Mutating a nanobody against a DUF7878 domain-containing protein

Target, a DUF7878 domain-containing protein: MGSARGDQALKFACRNFGAPDLRRRGLTASSAPVAVLLVDIEADLAISDGSRTLWNEERFPVAELARALSLWLRLPDGERGNFTFDSMTYDVLGAVRITASDEGWQVGSVFAADAPIPPVTWESLLPELVDFIEEVRDRVTALGINPDFIPGF

Starting nanobody: EVQLVESGGGLVQAGGSLRLSCAASGRTSLIILMGWFRQAPGKERTFVARITTKGGYTYYADSVKGRFTISRDNAKNTVYLQMNSLKPEDTAIYYCAALSIEFISEGYGYWGQGTQVTVSS

A model of the two together, with the target as the first chain:
């Protein structure tokens, strides 16, 4: 028998975090416009349940995702709704989706529709989303970039 | 349902150190982020540092980077602020605050009573 629903917490993990194209554009950490930072800051993003990777995408725009999630979480409770990532990098909506259902919150991707992640509780998901946002802000700071374009908590 | 109690404030000479503690009690499972704020006489309260409860990710105000360190003891539901190389400008009432699942869009909903830090020349 697999894990019971609600026993597992999702983890958003970043590997190979960087902004490899900034110097090619002739820009520094202090001179880059936000639109460039949102495109150039990338990592290999993986979502796991602690034992196996459920979804991953290389060279993902993790700063853009973190900013979108931060802004979404700041919406008033009655206005927040579901999350659908609308990225400058992708032609389609929903590279990351977070959707309420009768069984909890489902994190998904249009790129991985055939391997759905089981729903989790908001109480387990929200701390991980906040951790992801703050991790990206920390990693951005480590690159010498002011993280304020990704609102923190 | 969450209570925060600060301790560790006091009088210290410039260049000295203090360690503040903030103990959380009650429904601590609701807390996702804890932080320190300070209010100097006649000024607005300002952000000092924060730490996430799950992954321990930290962030600092520019005025304290390199001098202050925030940390957490998971077993005690306690957050610490180690303050080194103190300056007279650090004189303030220091407040512990918590962001809970309940109030993610509204900001820090739980606050301690504050602890006074005075840095003399």
């Amino acid at each position: 028998m697999g894990s019971a629903r609600g026993d597992q917490a999702l983890k958003f993990a970043c590997r190979n975090f960087g902004a490899p194209d900034l110097r090619r554009r002739g820009l520094t950490a202090s001179s880059a416009p936000v639109a460039v930072l949102l495109v150039d800051i990338e990592a290999d993003l993986a979502i796991s349940d602690g034992s196996r990777t459920l979804w991953n995408e290389e060279r993902f725009p993790v700063a853009e995702l973190a900013r979108a999630l931060s802004l979404w979480l700041r919406l008033p409770d009655g206005e927040r709704g579901n999350f659908t990532f609308d990225s400058m990098t992708y032609d389609v909506l929903g590279a990351v989706r977070i959707t309420a259902s009768d069984e909890g919150w489902q994190v998904g991707s249009v790129f991985a529709a055939d391997a759905p992640i089981p729903p989790v509780t908001w109480e387990s998901l929200l701390p991980e989303l906040v951790d992801f946002i703050e991790e990206v802000r920390d990693r951005v700071t480590a690159l010498g970039i002011n993280p304020d374009f990704i609102p923190g908590f | 349902e969450v209570q925060l109690v600060e301790s560790g404030g006091g009088l210290v000479q410039a260049g000295g150190s203090l360690r503040l503690s903030c103990a959380a009690s009650g429904r601590t499972s609701l807390i996702i982020l804890m932080g320190w704020f300070r209010q100097a006489p006649g000024k607005e309260r300002t952000f000092v540092a924060r730490i996430t409860t799950k992954g321990g990710y930290t962030y600092y105000a520019d005025s304290v980077k390199g001098r202050f360190t925030i940390s957490r003891d998971n077993a005690k539901n306690t957050v610490y602020l180690q303050m080194n190389s103190l300056k007279p400008e650090d004189t303030a009432i220091y407040y512990c605050a918590a962001l809970s699942i309940e109030f993610i869009s509204e900001g820090y909903g739980y606050w301690g009573q504050g602890t006074q830090v005075t840095v003399s020349s």

The site centres on the target's helical stretch from Trp122 to Asp138, where nonpolar Leu126, Pro127 and Val130 sit among acidic residues. Target Leu73, Arg74 and the loop ending in Phe153 also contribute. The binder's CDR2 loop faces the acidic side, while CDR1 and CDR3 make mostly nonpolar contacts.

Numbering is sequential along each chain and follows no antibody scheme. All structures and outcomes are computed, and none has experimental confirmation. Each step mutates the reference, the best binder so far, beginning with the starting nanobody.

Step 1. Problem: Is this binder improved by Gly55Lys? Solution: It appears not; predicted binding worsens sharply. The backbone of Gly55 in CDR2 hydrogen-bonds to target Asp131. The mutant cannot be placed reliably, so contacts do not explain why lysine fares poorly in this sequence. The reference stands.

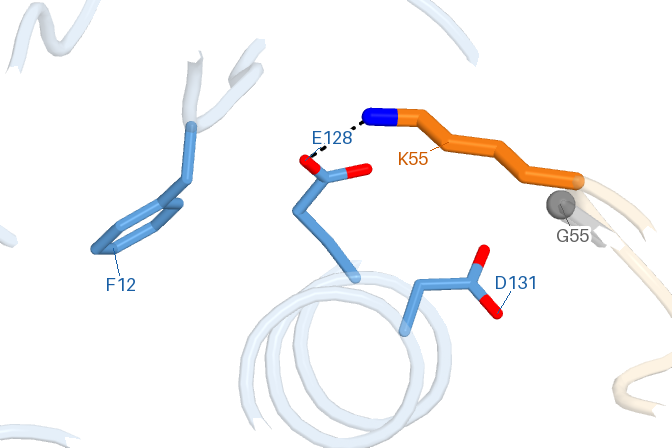
Gly55Lys, with the old residue gray, the new one orange and target Phe12, Glu128 and Asp131 blue. Here and below, any dashes link polar atoms that lie close in one sampled model; the discussion ignores those that don't recur across predictions.

Step 2. Problem: Does the binder bind better with Leu33His, Thr52Ile and Tyr57Gly? Solution: No, it is predicted to bind much worse. In the reference, Leu33 touches target Phe153, while Thr52 and Tyr57 hydrogen-bond to target Asp131 and Glu135. Removing both hydroxyls and the tyrosine ring may be costly, but no dependable complex emerges to show it.

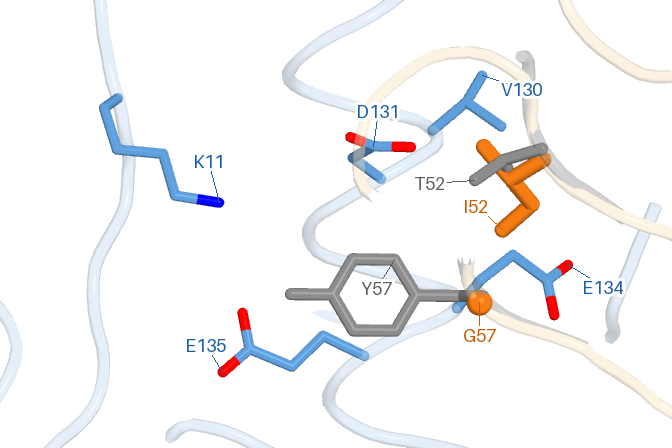
Tyr57Gly and Thr52Ile on the reference pose, near target Asp131, Glu134 and Glu135.

Step 3. Problem: Could Arg50Val and Lys54Asn weaken the interaction? Solution: Yes, they are expected to weaken it greatly. Arg50 and Lys54 in CDR2 form salt bridges with target Glu134 and Glu128. The mutant's placement is uncertain, plausibly because it loses two positive charges facing an acidic helix.

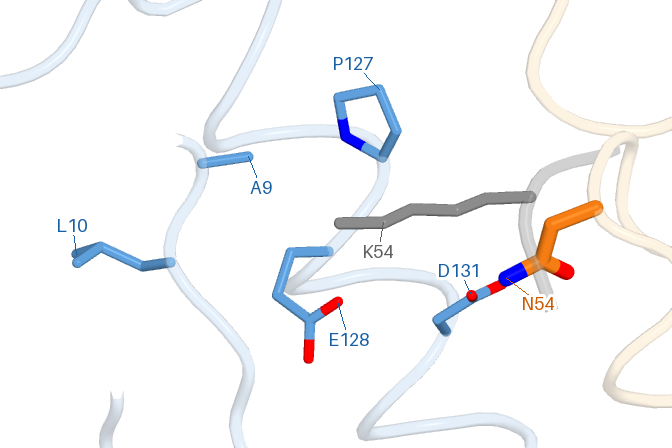
Lys54Asn on the reference pose, near target Pro127, Glu128 and Asp131.

Step 4. Problem: Is this binder improved by Leu33Ile, Lys54Arg and Phe103Asn? Solution: It appears so; predicted binding improves, and this becomes the reference. Ile33 in CDR1 keeps target Phe153 and adds Val130, perhaps a better nonpolar fit. Arg54 retains target Pro127 but here loses the lysine's contacts with Glu128 and Asp131. Position 103 has no stable contact either way, and no single mutation can be credited.

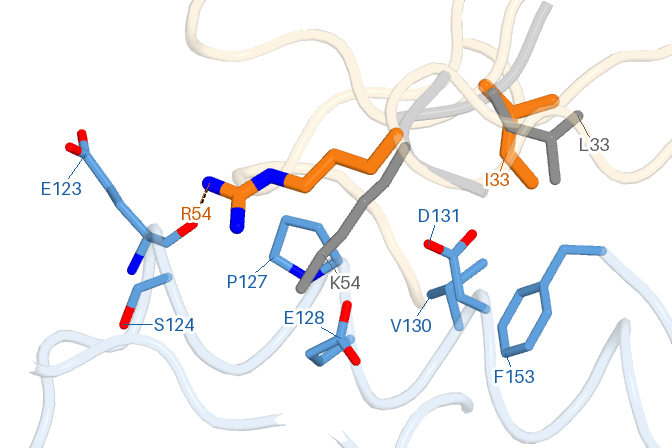
Lys54Arg and Leu33Ile with target Pro127, Val130 and Phe153.

Step 5. Problem: Does the binder bind better with Leu30Ser? Solution: Yes, modelled binding is better, and Ser30 is carried forward. Neither residue at this CDR1 position steadily touches the target. Nearby binder Ile32 gains contact with target Val130, so the benefit may be indirect.

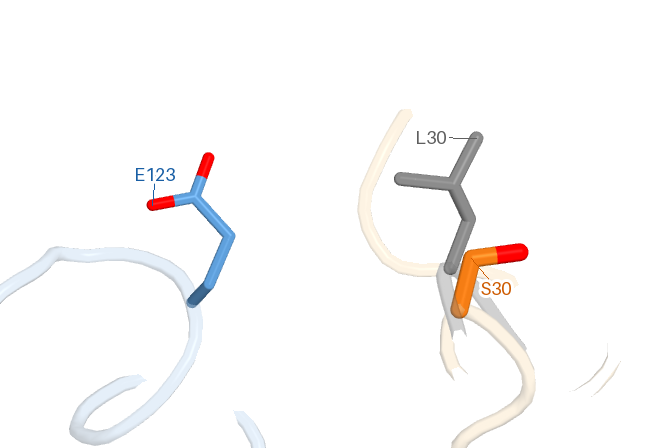
Leu30Ser with target Glu123.

Step 6. Problem: Could Arg54Glu and Gly55Ser weaken the interaction? Solution: Yes, the predicted loss is large. Arg54 rests on target Pro127 and hydrogen-bonds to the Ser124 backbone. Glu54 gives up both and lies near target Glu128, suggesting repulsion. Ser55 adds a hydrogen bond to target Asp131, but binder Tyr57 loses its bond to Glu135.

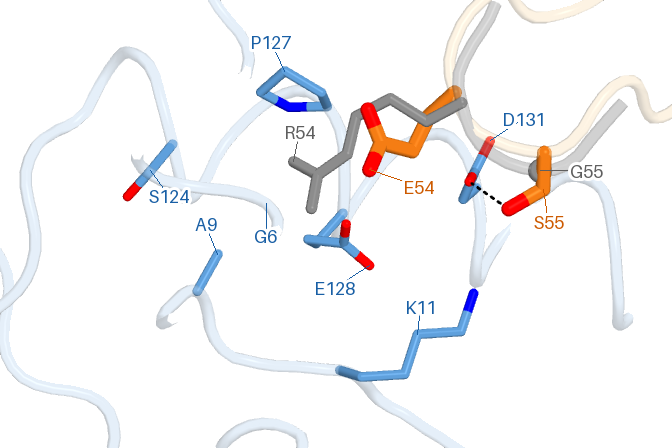
Arg54Glu and Gly55Ser with target Ser124, Glu128 and Asp131.

Step 7. Problem: Is this binder improved by Ile32Leu and Gly55Lys? Solution: It appears so; computed binding improves, and both join the reference. Leu32 keeps target Leu126 and Pro127 but leaves Val130. Lys55 lies against target Asp131, which trades hydrogen bonds with binder Gly55 and Thr52 for a salt bridge with Arg54. Gly55Lys alone does badly in step 1, so its effect seems to depend on the surrounding sequence.

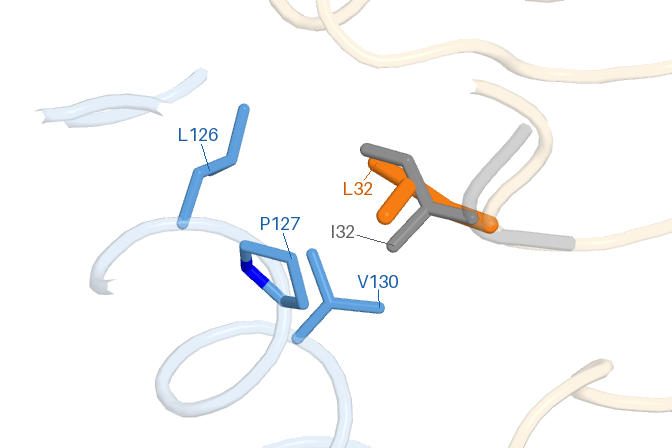
Ile32Leu with target Leu126, Pro127 and Val130.

Step 8. Problem: Does the binder bind better with Arg50Asp, Tyr59Lys and Ser105Tyr? Solution: No, far worse in the prediction. Lys59 takes over Arg50's bonds to target Glu134 and Phe153, and Tyr105 spreads from target Arg74 onto Leu75 and Pro76. However, Asp50 only grazes Phe153 and binder Tyr108 lets go of it, which may outweigh those gains.

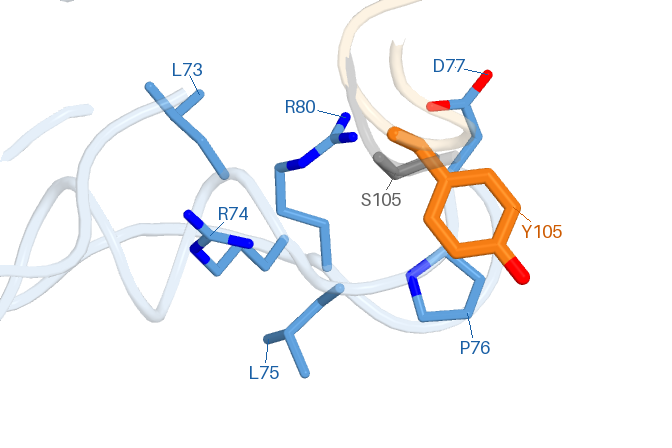
Ser105Tyr with target Arg74, Leu75 and Pro76.

Step 9. Problem: Could Lys55Tyr, Ile101Ser and Ser105Ala weaken the interaction? Solution: Yes, it is expected to weaken markedly. Tyr55 gains hydrogen bonds to target Glu128 and Asp131, and Ala105 still meets target Arg74. The likeliest cost is Ile101 in CDR3, which covers target Glu123 and Leu126, whereas the small, polar serine scarcely reaches Leu126.

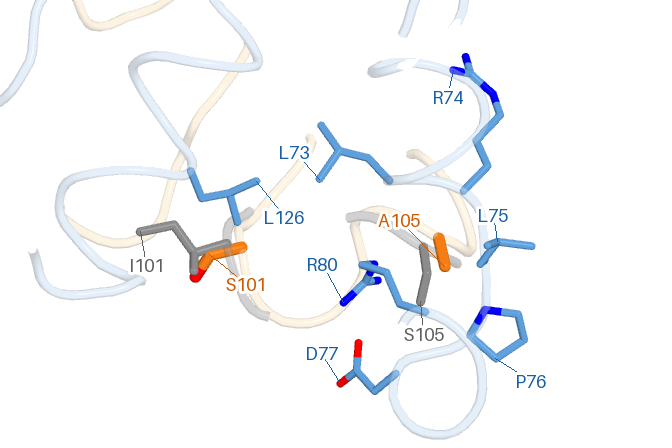
Ser105Ala and Ile101Ser with target Arg74 and Leu126.

Step 10. Problem: Is this binder improved by Leu32Arg, Tyr57Arg, Ile101Leu and Ser105Arg? Solution: It appears not; modelled binding falls steeply. No trustworthy arrangement emerges. In the reference, Leu32 meets nonpolar target Leu126 and Pro127, and Ser105 meets target Arg74, so both spots may be ill suited to a positive charge.

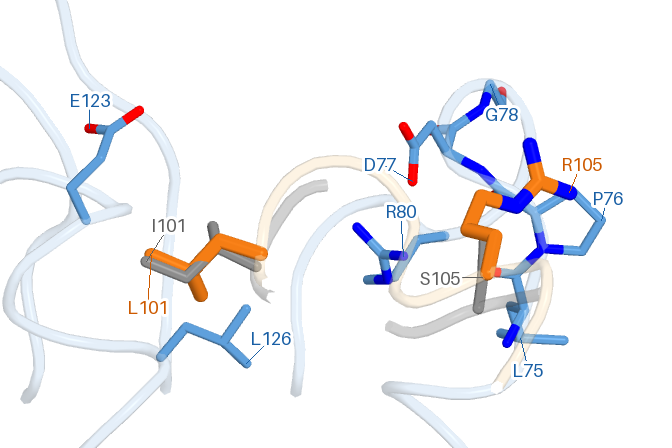
Ser105Arg and Ile101Leu on the reference pose, near target Arg80, Glu123 and Leu126.

Step 11. Problem: Does the binder bind better with Met34Ile, Arg50Tyr, Ser100Ala and Tyr108Phe? Solution: Yes, predicted binding is better, and all four enter the reference. Tyr50 replaces the salt bridge to target Glu134 with a hydrogen bond and packing, still holds Phe153, and removes a positive charge near target Arg137, possibly easing repulsion. Phe108 loses a hydrogen bond and most contact with Phe153, while binder Ile104 gains target Leu73. Ile34 and Ala100 make no lasting contact, and the credit cannot be divided.

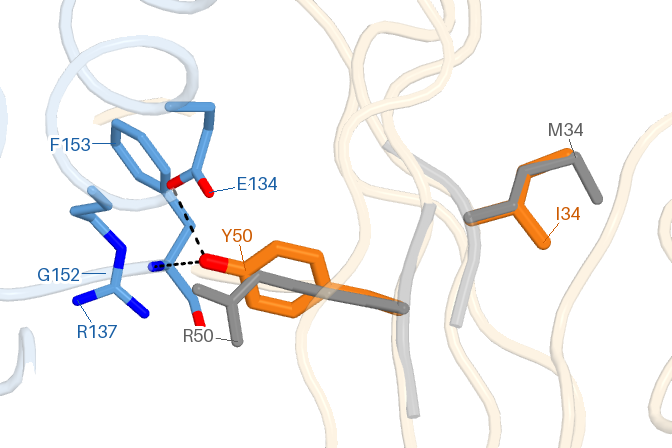
Arg50Tyr and Met34Ile with target Glu134, Arg137 and Phe153.

Step 12. Problem: Could Tyr50Leu and Leu99Pro weaken the interaction? Solution: Yes, the computed weakening is severe. Both original residues press against target Phe153. Leucine cannot make Tyr50's hydrogen bonds and proline may distort CDR3, though the mutant's position is too uncertain to tell.

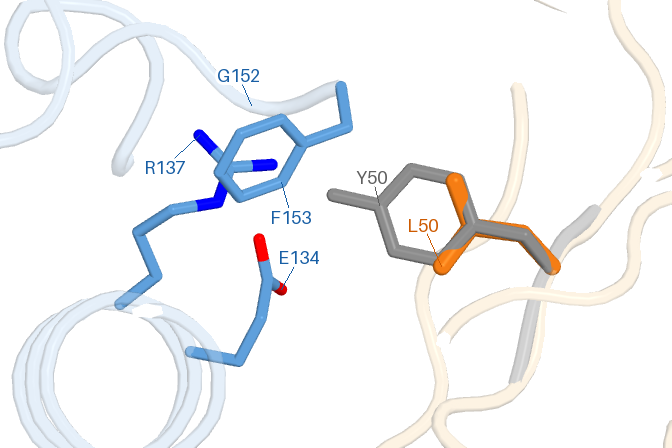
Tyr50Leu on the reference pose, near target Glu134 and Phe153.

Step 13. Problem: Is this binder improved by Tyr57Gly and Phe108Arg? Solution: It appears not; predicted binding is far poorer. Arg108 hydrogen-bonds to the backbone of target Phe153, but Tyr50 stops doing so. Glycine abandons the surface Tyr57 covers across target Glu134, Glu135 and Asp138, probably the larger cost.

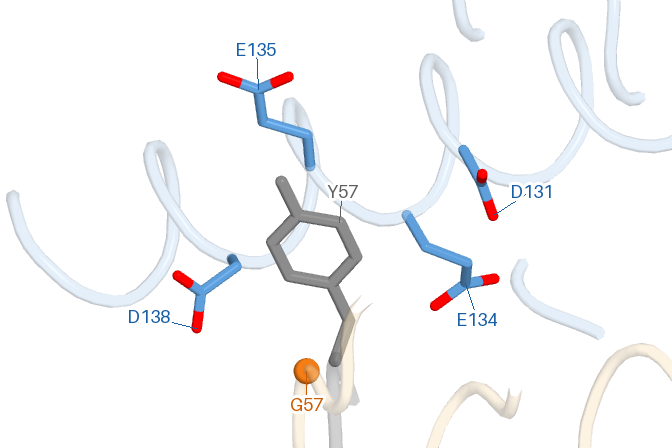
Tyr57Gly with target Glu134, Glu135 and Asp138.

Step 14. Problem: Does the binder bind better with Leu32Ile, Tyr57Asn, Tyr59Trp and Ile104Val? Solution: No, it is modelled as much worse. The mutations remove the ring at 57 and the Tyr59 hydroxyl, a likely partner of target Asp148, and shorten Ile104, which touches target Leu73, Leu126 and Phe153. Without a reliable complex, the cause stays open.

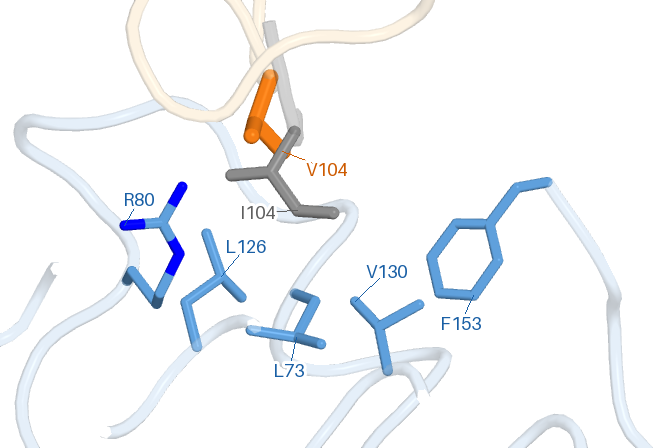
Ile104Val on the reference pose, near target Leu73, Leu126 and Phe153.

Step 15. Problem: Could Arg54Glu alone weaken the interaction? Solution: Yes, predicted binding drops heavily. In this reference, Arg54 forms salt bridges with target Glu128 and Asp131. Glu54 pairs with target Arg5 but loses both bridges and sits near the like-charged Glu128, suggesting that this position needs a positive charge.

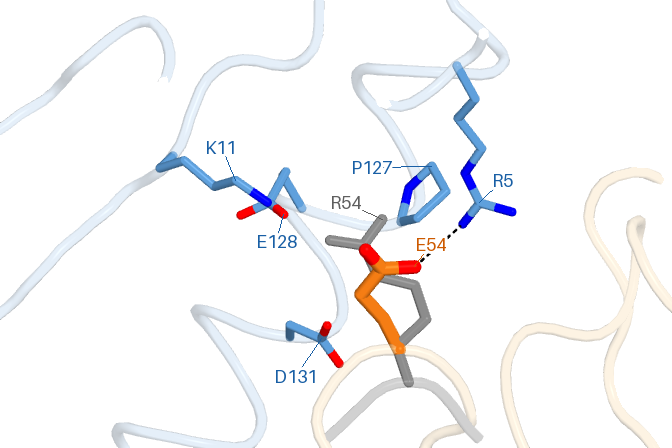
Arg54Glu with target Arg5, Glu128 and Asp131.

Step 16. Problem: Is this binder improved by Leu32Tyr, Thr52Asn, Tyr57Phe and Phe108Met? Solution: It appears not; expected binding worsens greatly. Tyr32 may crowd target Leu126 and Pro127, and Asn52 may fit target Glu134 less well than threonine. The mutant has no convincing placement, so these remain guesses.

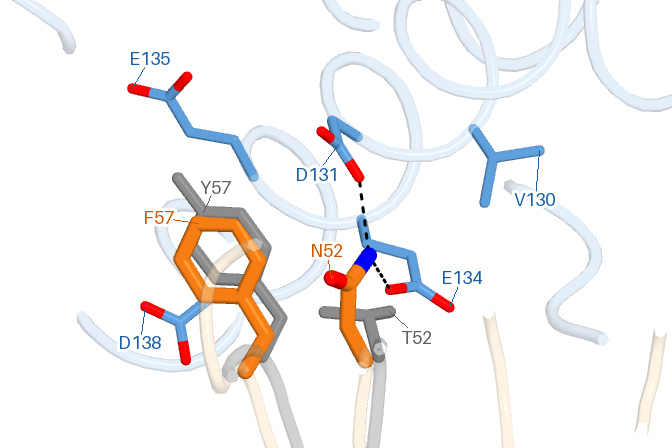
Tyr57Phe and Thr52Asn with target Asp131, Glu134 and Glu135.

Step 17. Problem: Does the binder bind better with Tyr57Phe and Phe108Tyr? Solution: No, predicted binding is about the same, and the reference stays. Phe57 covers target Glu134, Glu135 and Asp138 as tyrosine does, suggesting that the ring matters more than the hydroxyl. Tyr108 regains its hydrogen bond and packing with target Phe153 without evident net benefit.

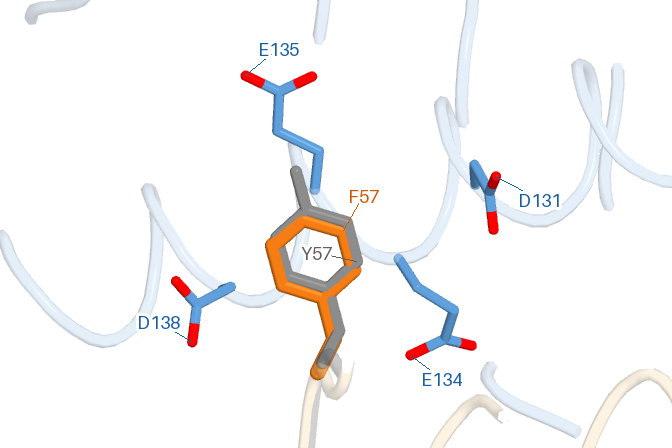
Tyr57Phe with target Glu134, Glu135 and Asp138.

The best design comes from step 11 and is predicted to bind far better than the start, with a confidently modelled interface. It carries Leu30Ser, Ile32Leu, Leu33Ile, Met34Ile, Arg50Tyr, Lys54Arg, Gly55Lys, Ser100Ala, Phe103Asn and Tyr108Phe.

Final nanobody: EVQLVESGGGLVQAGGSLRLSCAASGRTSSILIIGWFRQAPGKERTFVAYITTRKGYTYYADSVKGRFTISRDNAKNTVYLQMNSLKPEDTAIYYCAALAIENISEGFGYWGQGTQVTVSS

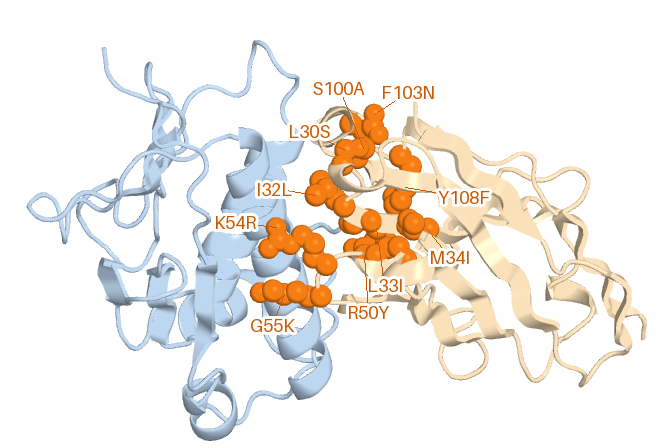
The final complex, with the target pale blue, the binder pale orange and mutated side chains as orange spheres.

The predictions favor nonpolar side chains at binder positions 32, 33, 99, 101 and 104, covering target Leu126, Pro127, Val130 and Phe153. In CDR2 they favor a positive residue at 54 for target Glu128 and Asp131, an aromatic ring at 57 along the acidic helix, and a residue at 50, such as tyrosine, that bonds to both target Glu134 and the Phe153 backbone. Binder position 108 accepts phenylalanine or tyrosine, while lysine at 55 depends on context.

The clearest thing to avoid is a negative charge at binder position 54. On the weaker evidence of combined mutations, the predictions also disfavor losing the ring at 57, aliphatic or acidic residues at 50, arginine or tyrosine at 32, proline at 99 and serine at 101.